The site considered here on ribonuclease H mixes greasy methionine and aromatic side chains with positively charged arginines and lysine. A binder has to cover the nonpolar surface without stranding those charges away from water or a partner.

Target sequence: MDKITVYTDGSALSNGRPGSGCGWACKLMYKGQARMKSGGAIGETNNRMEMQAVLEAMKSITDKTIPVEVYSDSNYVVETMNGHFAMKKNRDLWRKLMRERQKFTSIRFIWVKGHDKNQHNNDVDRQAVAESRKILEAQENGQV

Starting minibinder, 64 residues: MDYENEDSPNYNIDGLSDEIKRMAYEMYLEGRRARGKEELSFEEYLKHFKAFIVEFKEIYEASQ

All structures and outcomes below are computed predictions, and none has been measured. Mutations are always in the binder, and each variant is built on, and compared with, the best design so far.

The first variant changes K to E at position 47, in helix 2, where the lysine has no lasting contact with the target. The modelled interaction gets much weaker. The glutamate has no lasting contact either, so the interface does not explain the loss.

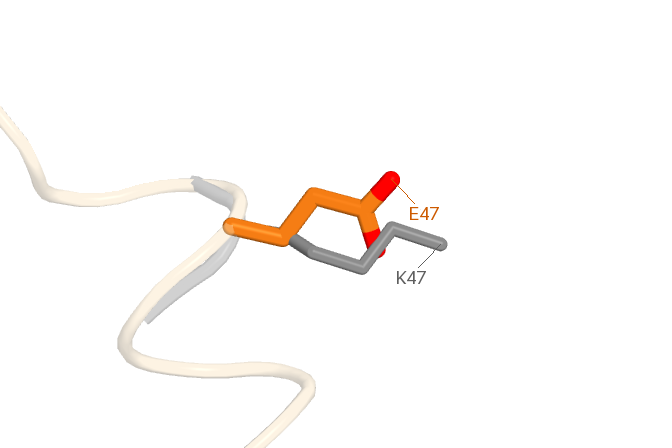
K to E at position 47, with the old side chain gray and the new one orange; target residues, blue in close-ups, are too distant to appear. In every panel, a dashed line is a polar contact in that particular model; the text follows the consensus of the predictions, so the two can differ.

Binder A34, in helix 1, rests against target R108 and I110. Changing A to Q at position 34 weakens the modelled interaction sharply, and no reliable bound arrangement emerges. Glutamine may be too large for this close approach.

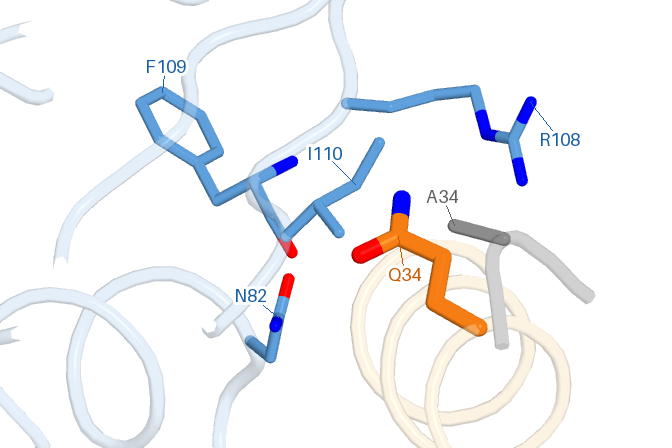
A to Q at position 34, with target N82, R108, F109 and I110.

In helix 3, binder E55 lies against target M87 and forms a salt bridge with target R91. With E to D at position 55, the modelled interaction becomes much stronger. Aspartate keeps both contacts and adds a hydrogen bond to the M87 backbone, while binder F52 gains contact with target F85. Being one methylene shorter, it probably lets the surfaces fit more closely. This mutation is carried forward.

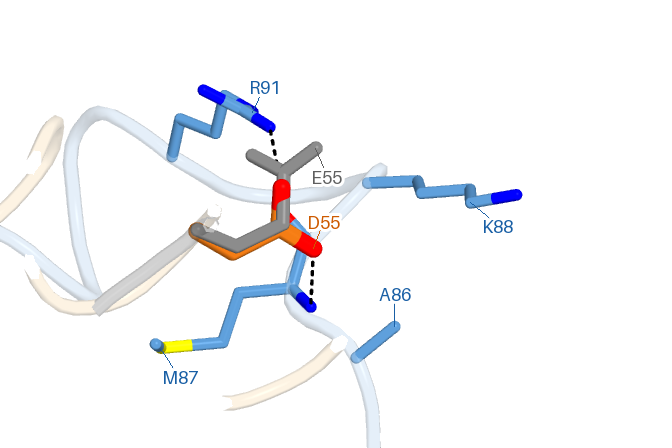
E to D at position 55, with target A86, M87, K88 and R91.

The next variant pairs D to M at position 55 with I to L at position 59. The aspartate bridges target M87 and R91, and the isoleucine nestles among target M87, R91, W94, R95 and M98. A much weaker modelled interaction results, with the binder's placement uncertain. Methionine cannot form the salt bridge and leucine branches differently, but their effects cannot be separated.

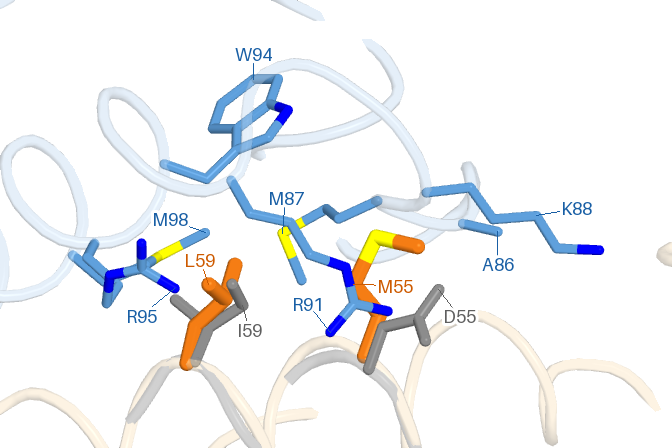
D to M at position 55 and I to L at position 59, overlaid on the earlier pose, with target M87, R91, W94 and M98.

Changing Y to R at position 45 replaces a helix 2 tyrosine that touches target G83 and hydrogen bonds to its backbone. The modelled interaction weakens greatly, leaving no dependable complex. A flexible cation is probably a poor substitute for the ring, especially near a basic surface.

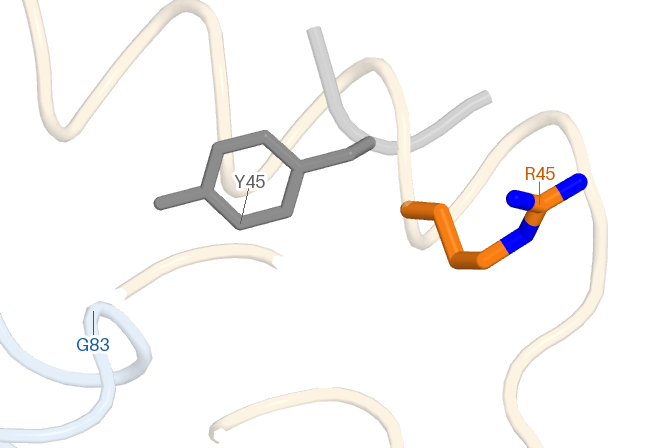
Y to R at position 45, with target G83.

Another variant combines F to R at position 52 with Y to L at position 60. The phenylalanine covers target T80, G83, F85 and M87, whereas the tyrosine only grazes target Q102. The modelled interaction is far weaker, and the binder finds no clear seat. Putting a charge in place of the well-packed phenylalanine is the likelier cause, though neither mutation is tested alone.

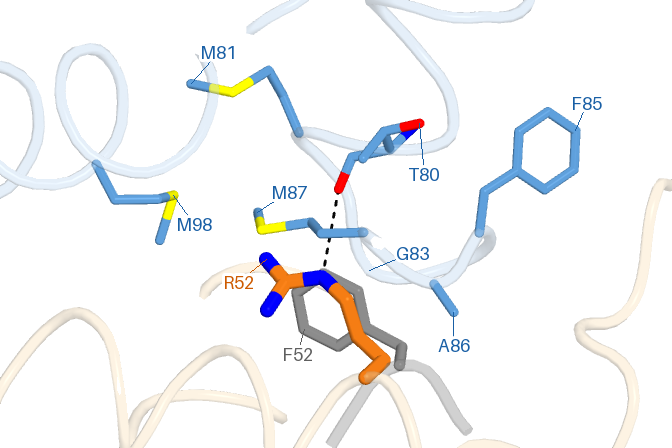
F to R at position 52, with target T80, G83, F85 and M87.

Binder M27 reaches from helix 1 to target M81, M98 and R101. After M to E at position 27, the modelled interaction gets much weaker and the new contacts cannot be trusted. Glutamate could in principle pair with the arginine, but burying a carboxylate beside methionines probably costs more than that would return.

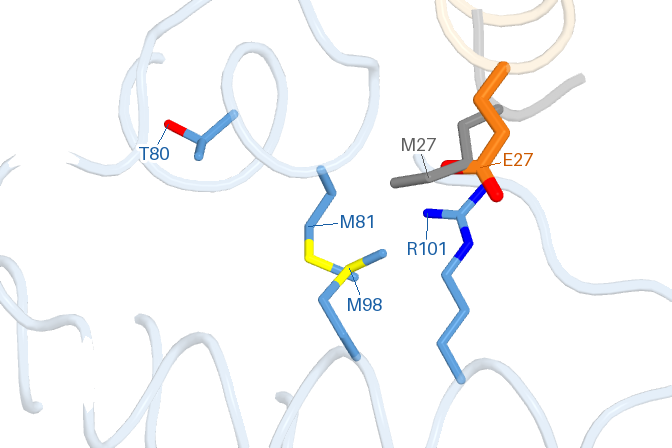
M to E at position 27, with target T80, M81, M98 and R101.

Next come E to W at position 58 and I to Y at position 59. The glutamate forms a salt bridge with target R91, and the isoleucine fills the patch around target W94 and M98. Together the mutations leave the modelled interaction far weaker, without a settled binding geometry. The lost charge pair, crowding by large rings, or both may be responsible.

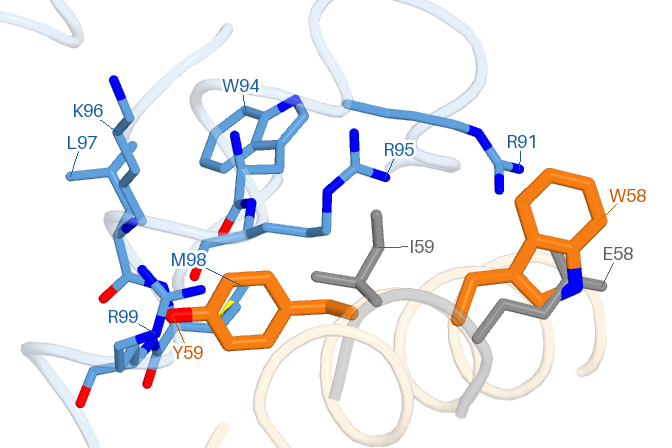
E to W at position 58 and I to Y at position 59, overlaid on the earlier pose, with target R91, W94, R95 and M98.

In helix 1, Y to W at position 28 accompanies A to V at position 34. The tyrosine leans on target H84, and the alanine on target R108 and I110. The modelled interaction weakens markedly, and the binder cannot be placed with confidence. Both mutations add bulk, so either could disturb a close fit.

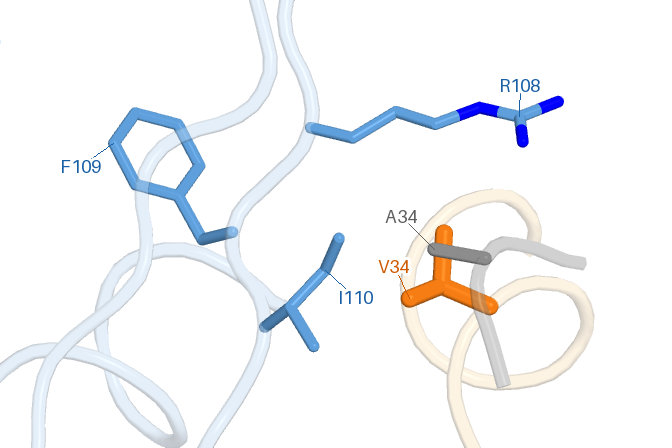
A to V at position 34, with target R108, F109 and I110.

Binder A51 only brushes target A86, while binder E58 pairs with target R91. A variant with A to V at position 51 and E to R at position 58 has a much weaker modelled interaction and no well-defined complex. Repulsion between the new arginine and target R91 is plausible, although valine, which suits helices less than alanine, may contribute.

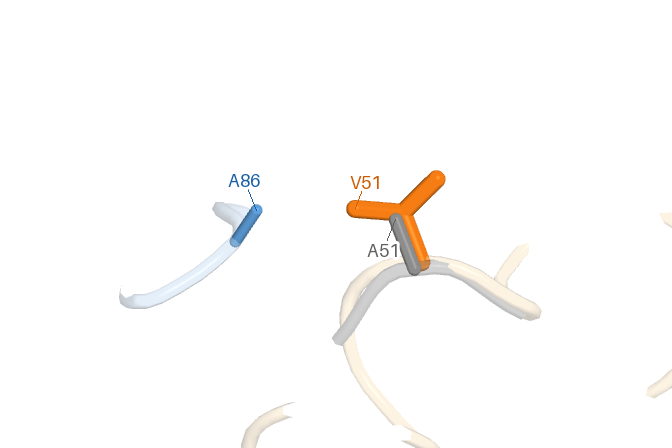
A to V at position 51, overlaid on the earlier pose, with target A86.

D to W at position 2 alters a loop residue with no steady target partner, and comes with A to Y at position 34, beside target R108 and I110. Here the modelled interaction gets far weaker. The tryptophan finds no partner, and the tyrosine keeps I110 but loses R108. This fits a need for a small residue at position 34, though only the glutamine variant tests that alone.

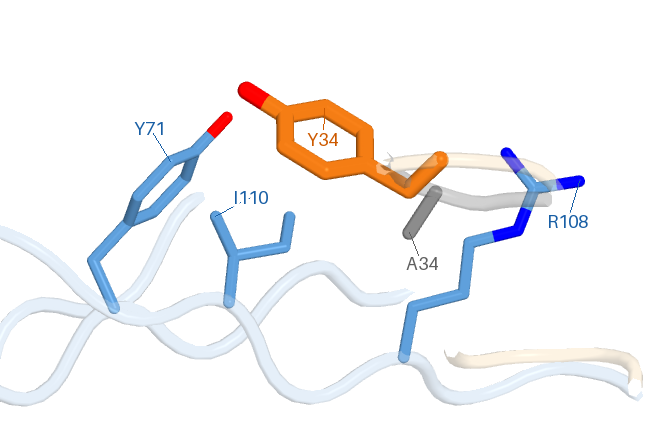
A to Y at position 34, with target Y71, R108 and I110.

Binder F56 sits against target M98. Mutating F to Q at position 56 greatly weakens the modelled interaction and leaves the bound geometry unresolved. Aromatic rings pack well against methionine, and a polar amide probably cannot supply the same cover.

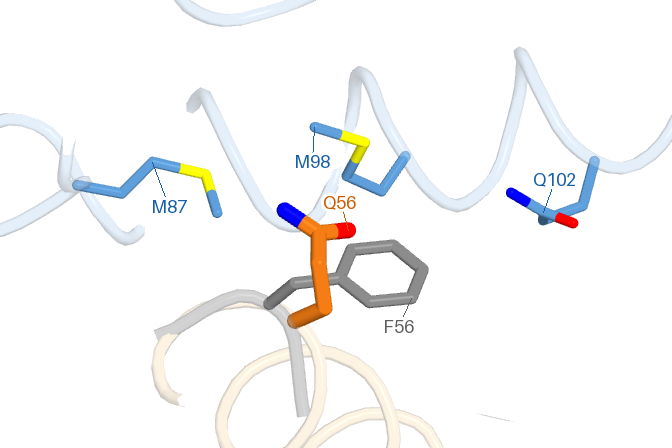
F to Q at position 56, overlaid on the earlier pose, with target M87, M98 and Q102.

R to E at position 35 is tried with D to N at position 55. The arginine skims target I110, and the aspartate engages target M87 and R91. The strength of the modelled interaction is essentially unchanged, and neither mutation is kept. Binder E35 hydrogen bonds to the backbone of target W111. Binder N55 still touches M87 but loses the backbone bond and trades the R91 salt bridge for a hydrogen bond, while binder F52 loses target F85. Either a short neutral polar residue suffices, or a gain at position 35 offsets a loss at 55.

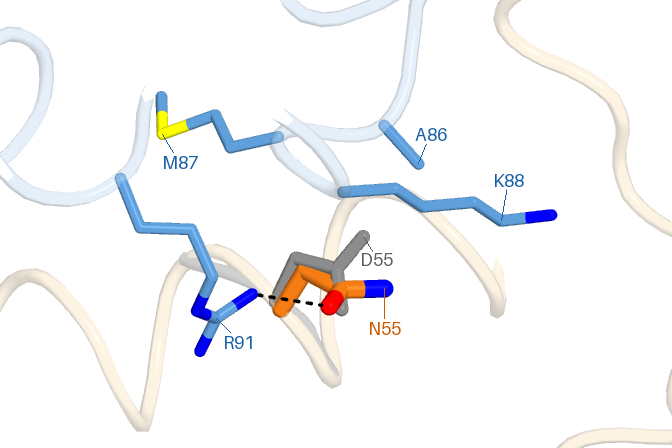
D to N at position 55, with target A86, M87, K88 and R91.

Binder Y28 contacts target H84, and binder Y60 just reaches target Q102. With Y to I at position 28 and Y to R at position 60, the modelled interaction becomes much weaker, and no convincing placement appears. Losing the ring against the histidine may matter, as may adding positive charge near the target's arginines.

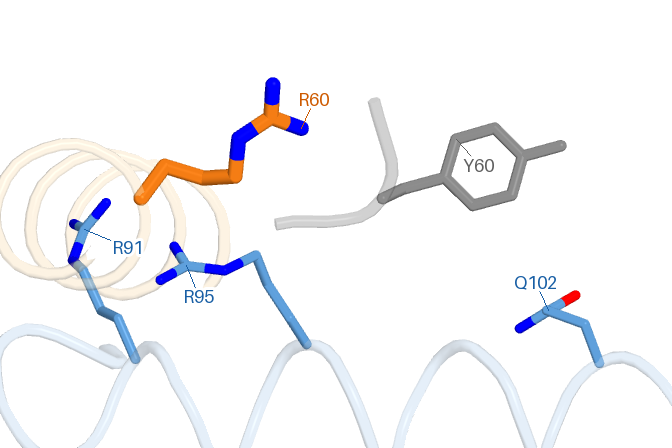
Y to R at position 60, overlaid on the earlier pose, with target R91, R95 and Q102.

D to L at position 55 replaces the carboxylate that bonds to target R91 and the backbone of target M87. The modelled interaction turns far weaker, with no reliable structure to inspect. Leucine is branched like aspartate but can make neither polar bond, which suggests that shape alone is not enough here.

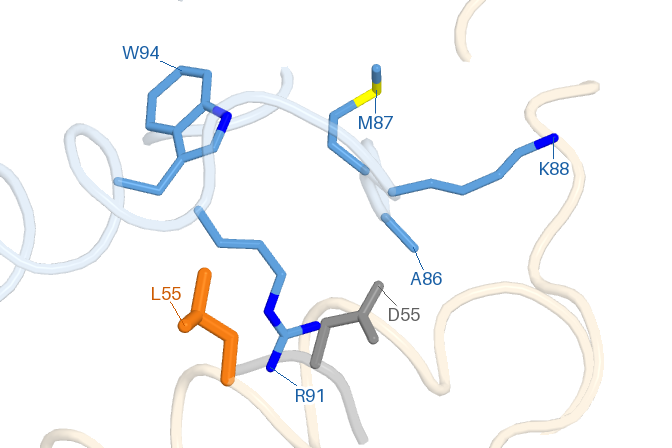
D to L at position 55, with target M87, K88, R91 and W94.

Within helix 1, E to K at position 19 is combined with R to Q at position 35. The glutamate has no persistent target contact, and the arginine lies at the edge of target I110. The modelled interaction gets stronger, and both mutations are kept. Binder Q35 now packs against I110, binder K19 has no steady partner, and binder M27 loses contact with target M81. Better packing and less positive charge near target R108 might help, but neither mutation can be credited alone.

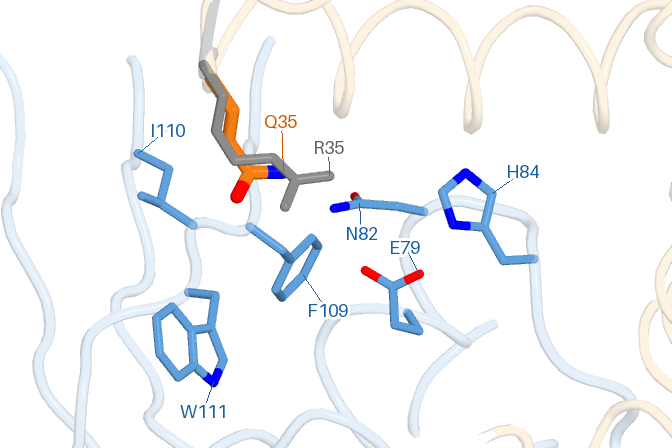
R to Q at position 35, with target N82, H84, I110 and W111.

The best design overall carries E to K at position 19, R to Q at position 35 and E to D at position 55. Its interface is confidently predicted, and its modelled interaction is much stronger than that of the starting design.

Final sequence: MDYENEDSPNYNIDGLSDKIKRMAYEMYLEGRRAQGKEELSFEEYLKHFKAFIVDFKEIYEASQ

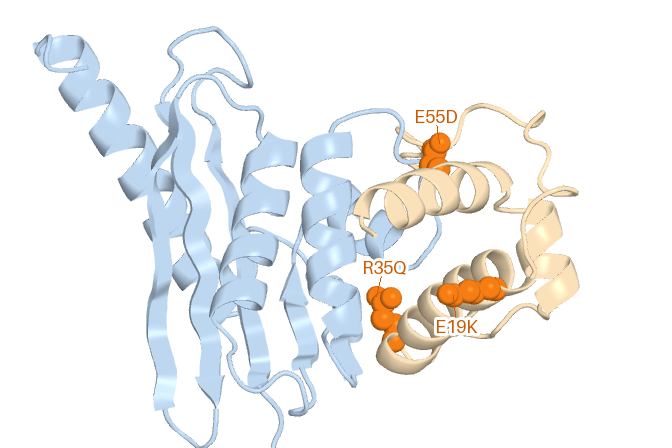
The final complex, with the target pale blue, the binder pale orange and the mutated side chains as orange spheres.

For this target, the predictions favor a nonpolar core: binder M27, F56 and I59 around target M98, and binder F52 against target G83, F85 and M87. Beside it they favor a short polar residue at position 55, with aspartate best supported, and binder E58 sharing target R91 with it. Binder Y45 serves the backbone of target G83, while binder Y28 and F49 cover target H84. Near target I110, the preferred design has a small alanine at position 34 and glutamine at 35. The evidence for positions 28, 35, 52, 58 and 59 comes only from paired mutations, and position 49 is untested. The predictions argue against charged or polar side chains in the core, bulk at position 34, nonpolar residues at 55, and arginine in place of established contacts on this already basic surface.